Reading the interface of a minibinder against a RelE/ParE family toxin

The starting design is a 76-residue minibinder that lays two helices and a loop against its target, a type II toxin-antitoxin system RelE/ParE family toxin from Cyanophyceae. All structures here are modeled, so every effect on binding is a prediction rather than a measurement.

Target sequence: MTGSQKCLKVPTRNFERWLKRLIKRYKGSGNKQAFQMFISQLIDNLCIDPRPSNSALEPIPGKMTLPQELEFRKLRFAMPGLRGASGQGRLMYLINSVQNPIIIILVWIYTHEEFEGRPDEKSLQAALQDAINSLPGETDSSDNNGSSRQI

Starting design: MKKKKKKKKKKKEEKEEKKLQDEIYGKYFKRFKRNLKKIKEFSKRDLSKEEEEEMEDVKFKVIFLFLLFPDYFLSQ

Predicted starting complex, target first:
Amino acid sequence: MTGSQKCLKVPTRNFERWLKRLIKRYKGSGNKQAFQMFISQLIDNLCIDPRPSNSALEPIPGKMTLPQELEFRKLRFAMPGLRGASGQGRLMYLINSVQNPIIIILVWIYTHEEFEGRPDEKSLQAALQDAINSLPGETDSSDNNGSSRQI
Amino acid sequence: MKKKKKKKKKKKEEKEEKKLQDEIYGKYFKRFKRNLKKIKEFSKRDLSKEEEEEMEDVKFKVIFLFLLFPDYFLSQ
Repeated sequence: MTGSQKCLKVPTRNFERWLKRLIKRYKGSGNKQAFQMFISQLIDNLCIDPRPSNSALEPIPGKMTLPQELEFRKLRFAMPGLRGASGQGRLMYLINSVQNPIIIILVWIYTHEEFEGRPDEKSLQAALQDAINSLPGETDSSDNNGSSRQI
Repeated sequence: MKKKKKKKKKKKEEKEEKKLQDEIYGKYFKRFKRNLKKIKEFSKRDLSKEEEEEMEDVKFKVIFLFLLFPDYFLSQ
């Protein structure tokens, strides 16, 4: 039995917006495309190993809770060809690994030039809530809706 | 009778997995097609500086979506 596990990748609009900002740091279409390929490979590697050694659990914003099946993590990576704060890349993502396929939701990507620690609590809470809402409705059997009862 | 019940359960699971994939990836494929159309429309005329920047942004979105979902997009 192979241990291969299928993976679904979900780039949120917030992730796409912030990736576009990082892409603009690279001059020339060749460098921009190389960066996009680099990021796509990071994401594919997460599908193979969702909890690599350069990733850690990330504290949830204090005014929210996550669904039990979701895990919030932050991946550290080096921005190709950049140094200092702008070379210190971070990719924030959610994992749902209690099912097959696993789901990896891409929440935010940034460097320490934009945020020394991480995005502010309100913005991060909003991005996480939007990411949770971007999942298809898994209204399961608990959605019996008591109003369907006949009286 | 066991073969029929096992086949029905496997078919239900495959249908549910495909439905989930289509629900997630289908919206990205729709965006991919709209962005390709926009690039084609831009290629038909001379562009302002702002439109050239927009076309570049749209091209990078198309590239990234394809890098993420090549097998799904090619199967459509």

The binder's first helix follows a target strand, with Leu20, Gln21, Ile24 and Tyr25 gathered around target Leu8. Binder Tyr25 and Tyr28 hydrogen-bond to the backbone of target Lys9 and Pro11, respectively. From the second helix, Phe64 rests against target Phe15, Leu19, Gln36 and Ile39, while Leu68 touches target Pro11 and Ile43. Binder Phe69, in the following loop, lies on target Lys9 and Pro11.

Each mutant is compared with its parent, the best design up to that point. Substitutions always refer to the binder.

1. Problem: Is the E23Q/R31L/F64D mutant predicted to bind the target more poorly than the parent? Solution: Yes, far more poorly, and it has no reliable modeled pose. In the parent, Glu23 touches target Pro136, Arg31 forms a salt bridge with target Glu16, and Phe64 fills a largely hydrophobic patch. Putting a charged aspartate in that patch is probably costly, as may be losing the salt bridge, but the substitutions cannot be judged separately.

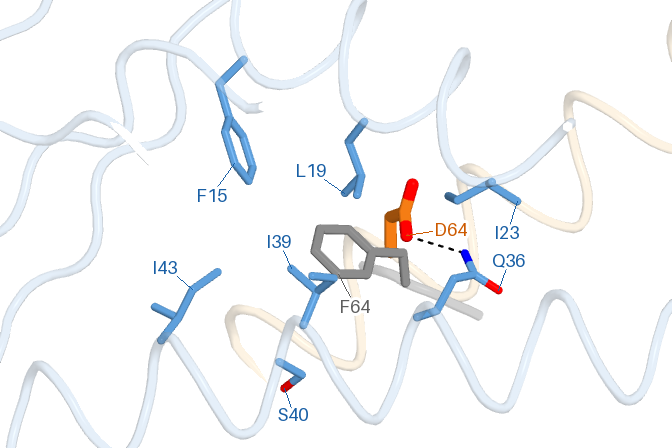
F64D near target Phe15, Leu19, Gln36 and Ile39, with the old side chain gray, the new one orange and target residues blue. These views use one predicted model apiece and draw its polar contacts as dashes; the description keeps to bonds found in a majority of the models.

2. Problem: True or false: F69W weakens predicted binding. Solution: True, and by a large margin. Tryptophan keeps this loop position's contacts with target Lys9 and Pro11 and even adds a hydrogen bond to the Lys9 backbone. Elsewhere, binder Leu67 gains a backbone hydrogen bond to target Ser40, but binder Gln21 leaves target Leu8 and binder Phe64 leaves target Ile39. The larger ring may shift the fit, though these contacts hardly explain so steep a decline.

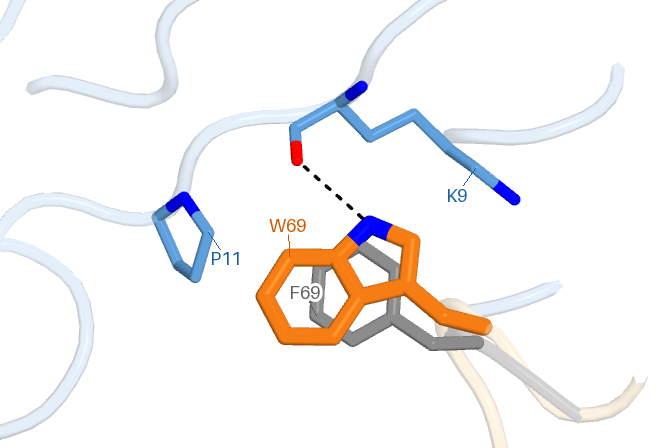
F69W beside target Lys9 and Pro11.

3. Problem: Is Y28R/I63T/F69L expected to undermine what the parent does well? Solution: Yes, severely. Binder Arg28 preserves the hydrogen bond to the backbone of target Pro11 but lacks the tyrosine's packing there. Leu69 also loses Pro11 and only grazes target Lys9, while Thr63 keeps the contact with target Gln36. Removing both aromatic rings from the proline is a plausible cause, although the salt bridge from binder Arg31 to target Glu16 disappears too.

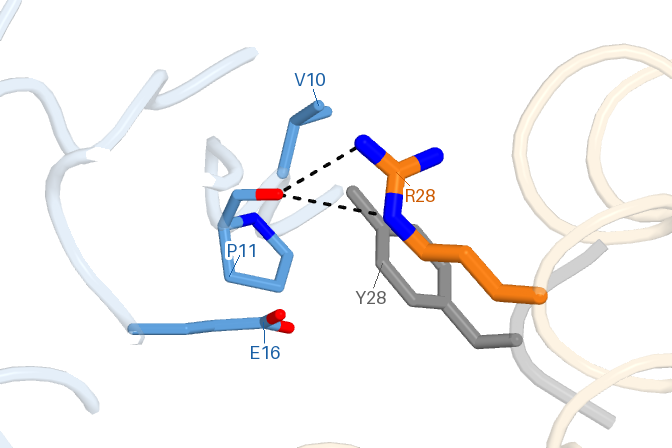
Y28R with target Val10, Pro11 and Glu16.

4. Problem: Is the F64M mutant a poorer predicted binder than the parent? Solution: Yes, poorer. Methionine at this second-helix position keeps target Leu19 but gives up Phe15, Gln36 and Ile39. A new salt bridge from binder Glu17 to target Lys6 does not make up the difference. Hydrophobicity alone seems insufficient here: a broad, rigid ring spans the patch better than a slim, flexible chain.

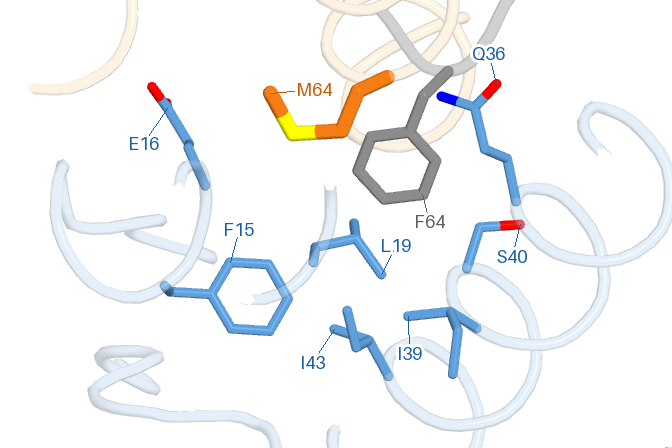
F64M among target Phe15, Leu19, Gln36 and Ile39.

5. Problem: True or false: E23L/I24L/L68I makes a weaker binder in the model. Solution: True, it becomes weaker. Binder Leu23 still touches target Pro136, but Leu24 loses target Val10. Ile68 retains the backbone hydrogen bond to target Lys9 while trading Pro11 and Ile43 for packing against Lys9 and Ser40. Binder Phe64 also shifts from target Gln36 and Ile39 toward Pro11 and Glu16. Isoleucine's branch near the backbone may disturb the second helix's seating, but this mutant does not isolate it.

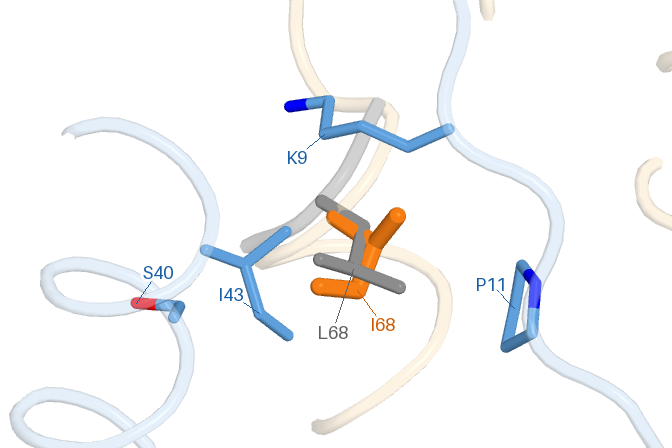
L68I with target Lys9, Pro11, Ser40 and Ile43.

6. Problem: Does F60N undermine the parent's predicted hold on the target? Solution: No, it builds on it, and this mutant becomes the parent. Phe60, in the second helix, lies against target Gln36 and makes a backbone hydrogen bond to it. Asparagine only brushes target Ile23, Lys32 and Gln36, while binder Asp57 gains a salt bridge to target Lys24. A smaller polar residue may let the helix settle better along this charged edge, though its own contacts do not explain the gain.

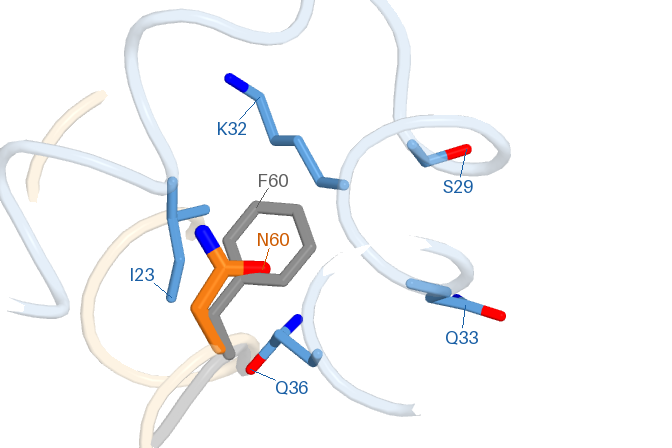
F60N near target Ile23, Lys32, Gln33 and Gln36.

7. Problem: Is the K11S mutant expected to be a poorer binder than the parent? Solution: No, an equivalent one, so the parent stays. Position 11 lies early in the binder's first helix, and neither lysine nor serine makes a lasting contact with the target. Losing a charge away from the interface appears to matter little.

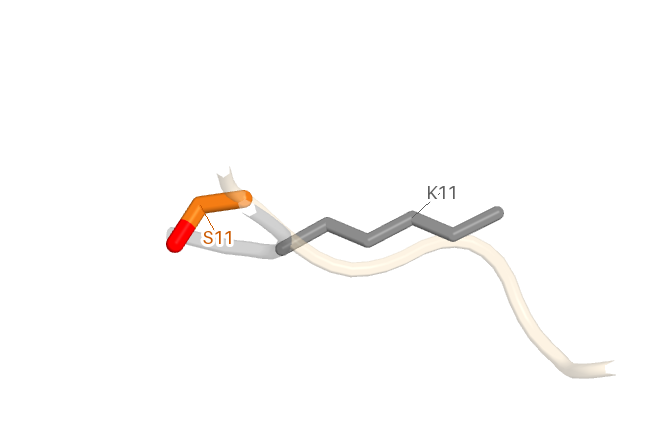
K11S, with the old binder laid onto the new pose and no target residue close enough to draw.

8. Problem: True or false: I24P lowers predicted binding strength. Solution: True, sharply. Proline touches target Pro136 just as isoleucine does in the current parent. However, binder Leu20 and Gln21 both lose target Leu8, and binder Ile63 loses target Gln33. Proline lacks the backbone NH that a helix needs for hydrogen bonding, so it probably distorts the first helix and pulls its neighbors off the target.

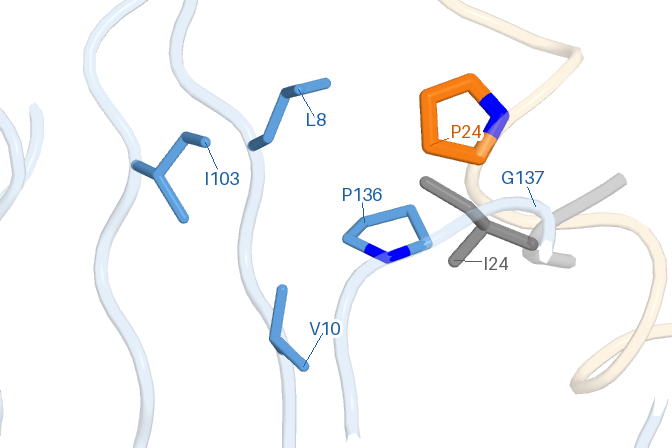
I24P with target Leu8, Val10, Ile103 and Pro136.

9. Problem: Is L20R/Q21M/I63L predicted to erode the parent's binding? Solution: Yes, it erodes it. In the parent, Leu20 sits against target Leu8 and Pro101, and Gln21 against Leu8. Arg20 and Met21 make only glancing contact with that leucine. Binder Leu63 keeps target Gln33 and adds Gln36, so the loss more likely arises in the first helix, where a charged arginine is a poor match for a nonpolar surface.

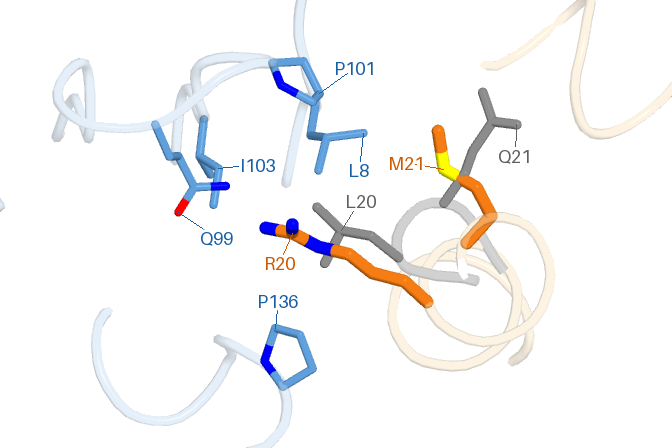
L20R and Q21M near target Leu8, Pro101 and Ile103.

10. Problem: Is the Q21Y/N60Q/L68W mutant a poorer binder in the model? Solution: Yes, much poorer, and its placement on the target is uncertain. The parent's Gln21 touches target Leu8, its Asn60 has only light contacts, and its Leu68 fits against target Pro11 and Ile43. Tryptophan may be too large for that last space, but without a dependable pose or single mutants this remains a guess.

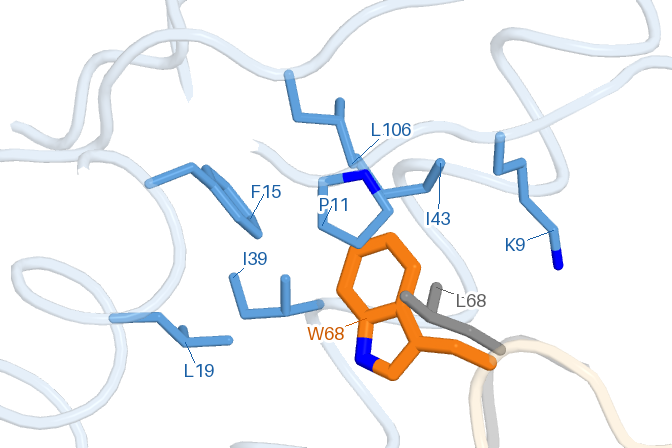
L68W with target Lys9, Pro11, Phe15 and Ile43.

11. Problem: True or false: I63F is expected to weaken binding. Solution: False; binding barely shifts, and the substitution is not kept. Isoleucine at this second-helix position touches target Gln33, whereas phenylalanine also reaches Gln36 and Met37. Binder Leu67 gains packing and a backbone hydrogen bond with target Ser40. Covering more of this partly polar surface brings no evident benefit.

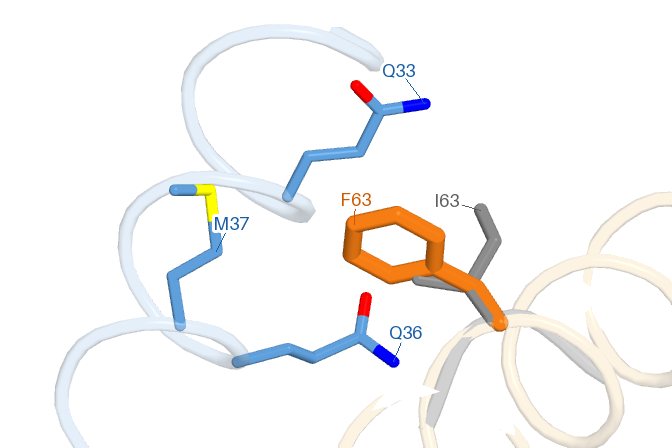
I63F beside target Gln33, Gln36 and Met37.

12. Problem: Does Q21E undermine the parent's modeled binding? Solution: No, it keeps pace, and the parent is retained. Glutamate rests on target Leu8 as glutamine does. The two have nearly the same shape, which suggests that this contact relies on the side chain's carbon stem and tolerates a charge at its tip.

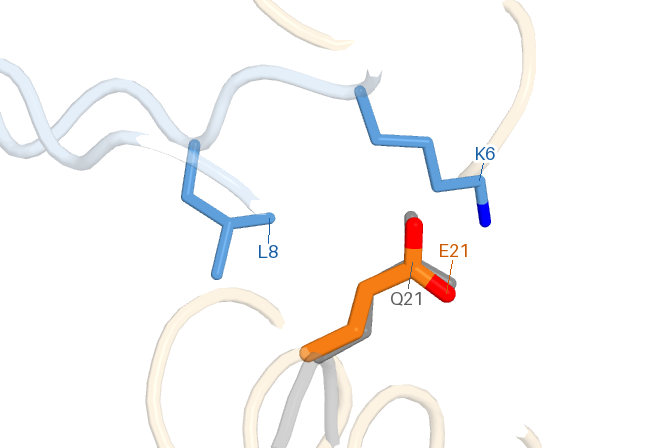
Q21E with target Lys6 and Leu8.

13. Problem: Is the F69E mutant predicted to be a poorer binder than the parent? Solution: Yes, poorer. Glutamate stays against target Lys9 and forms a salt bridge with it, but loses target Pro11. An exposed ion pair competes with water and may be worth less than a ring on the proline. Since tryptophan also fares badly here, the site seems to favor phenylalanine's particular size and shape.

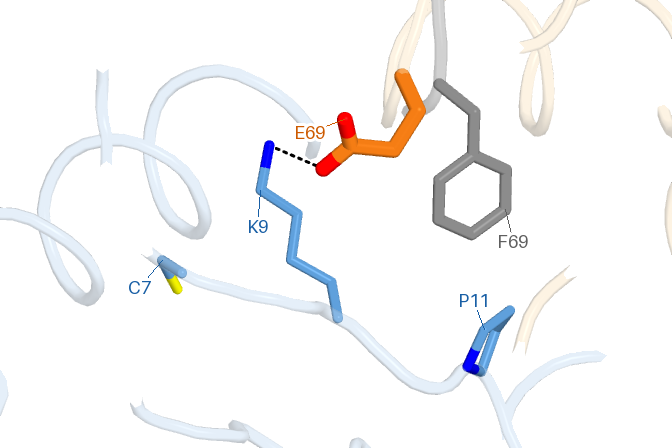
F69E near target Cys7, Lys9 and Pro11.

14. Problem: True or false: E17F/I63F/L65Y makes a weaker predicted binder. Solution: False, it becomes stronger, and all three substitutions pass into the new parent. Binder Glu17 has no stable target contact, whereas Phe17 lies against target Lys6, Leu8 and Pro101, extending the first helix's nonpolar face. Binder Leu65 scarcely reaches target Glu16, whereas Tyr65 both packs against it and hydrogen-bonds to it. Phe63 again covers target Gln33, Gln36 and Met37. Because I63F alone changes little, the gain probably comes from position 17, position 65 or both.

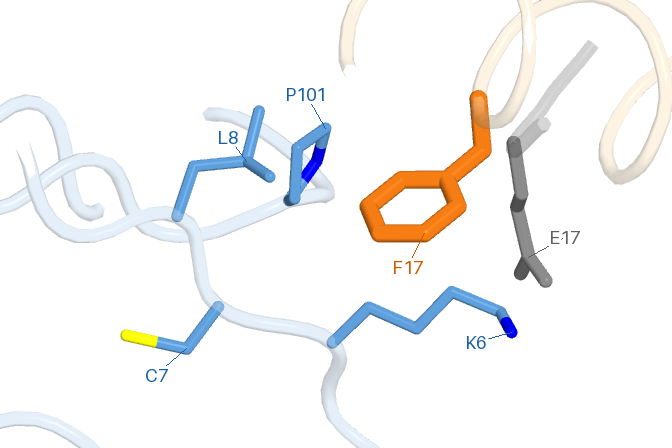
E17F with target Lys6, Cys7, Leu8 and Pro101.

15. Problem: Is F63N expected to undermine the parent's strengths? Solution: No, it holds about level, and Phe63 stays. Asparagine replaces the ring's packing on target Gln33, Gln36 and Met37 with a hydrogen bond to Gln36. Binder Asn60 and the backbone of binder Phe64 also bond to that glutamine, while binder Leu67 loses target Ser40. The polar contacts seem to offset the lost packing.

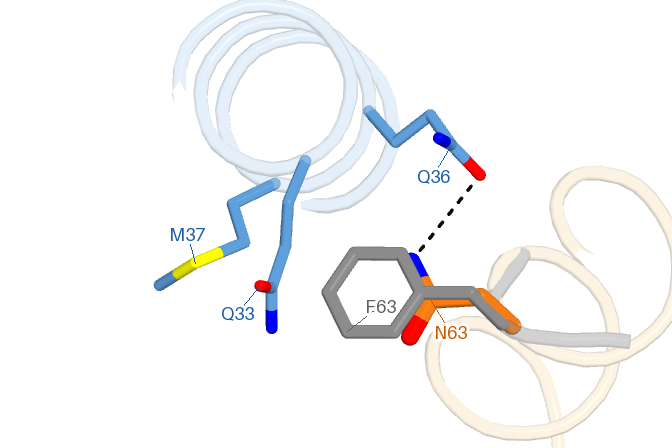
F63N beside target Gln33, Gln36 and Met37.

16. Problem: Is the F63H mutant a poorer binder by prediction? Solution: No, a comparable one, leaving the parent in place. Histidine keeps ring contact with target Gln33 and Gln36, gives up Met37 and adds a hydrogen bond to Gln36. Target glutamines offer both a carbon stem and a polar tip, which may be why such different side chains serve at position 63.

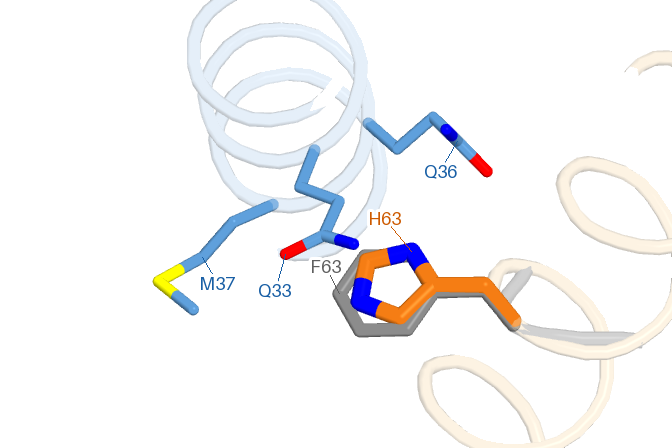
F63H with target Gln33, Gln36 and Met37.

17. Problem: True or false: Y25A/L67E/L68F reduces modeled binding. Solution: True, drastically, and no trustworthy pose emerges. Alanine removes the ring that Tyr25 lays on target Leu8 and the hydroxyl it offers to the target Lys9 backbone. Glutamate brings a charge where Leu67 meets target Gln36, Met37 and Ser40. Phenylalanine adds bulk where Leu68 meets target Pro11 and Ile43. Any of these could be responsible.

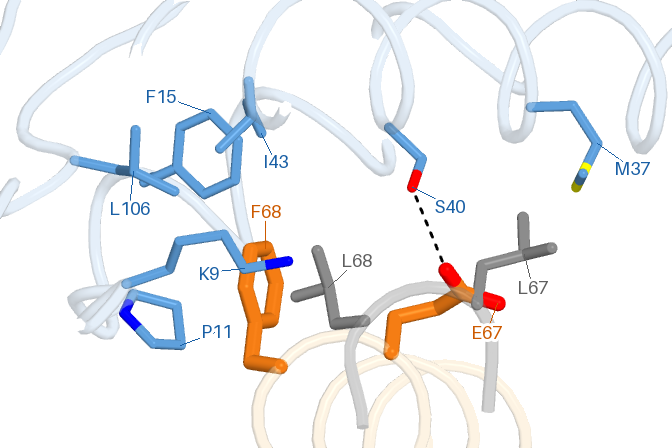
L68F and L67E near target Pro11, Met37, Ser40 and Ile43.

18. Problem: Does I24L undermine the parent's predicted binding? Solution: No, it performs about the same and is not adopted. Leucine keeps target Pro136 and adds Leu8, Val10 and Leu135, while binder Leu67 loses its backbone hydrogen bond to target Ser40. Unlike proline, leucine suits a helix. Its neutrality here hints that the decline in mutant 5 comes from the other substitutions, although the parent differs.

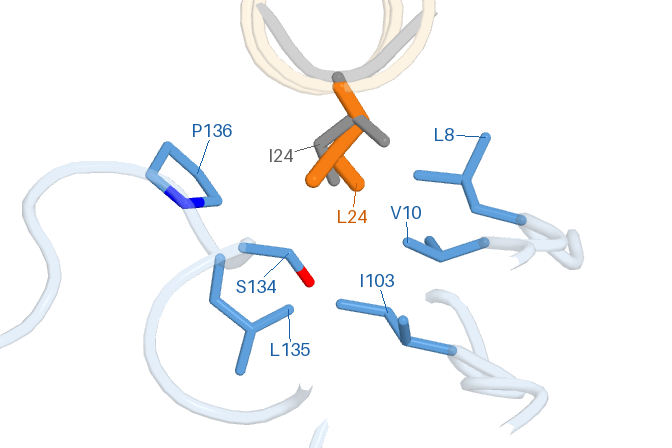
I24L with target Leu8, Val10, Leu135 and Pro136.

The best design overall is mutant 14, which carries E17F/F60N/I63F/L65Y relative to the start. It is predicted to bind far better than the starting design, and its interface is modeled with confidence.

Final design: MKKKKKKKKKKKEEKEFKKLQDEIYGKYFKRFKRNLKKIKEFSKRDLSKEEEEEMEDVKNKVFFYFLLFPDYFLSQ

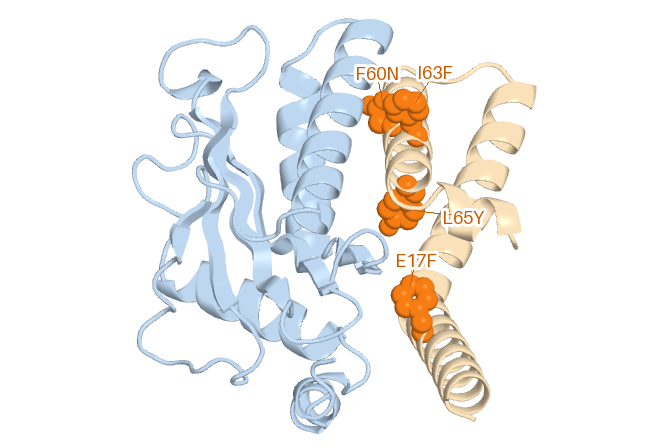
The whole final complex, with the target pale blue, the binder pale orange and the side chains that differ from the start shown as orange spheres.

For this target, the predictions favor a well-fitted hydrophobic center. The clearest requirements are phenylalanine at binder position 64, against target Phe15, Leu19 and Ile39, and at position 69, against target Lys9 and Pro11. Binder Leu20, Tyr25, Tyr28, Leu67 and Leu68 also look worth preserving, the tyrosines for combining packing with hydrogen bonds to the target backbone, though these residues are tested only in combinations.

Around that center, the predictions favor small, polar asparagine over phenylalanine at binder position 60. They also favor Phe17 by target Leu8 and Pro101 together with Tyr65 by target Glu16. There is latitude at binder position 63, which accepts nonpolar or polar residues, at 24, which takes isoleucine or leucine, and at 21, which takes glutamine or glutamate. The changes to avoid are proline within the first helix's binding face, charge on the hydrophobic patches, and larger or slimmer replacements for the central side chains, even when they offer an extra hydrogen bond or salt bridge.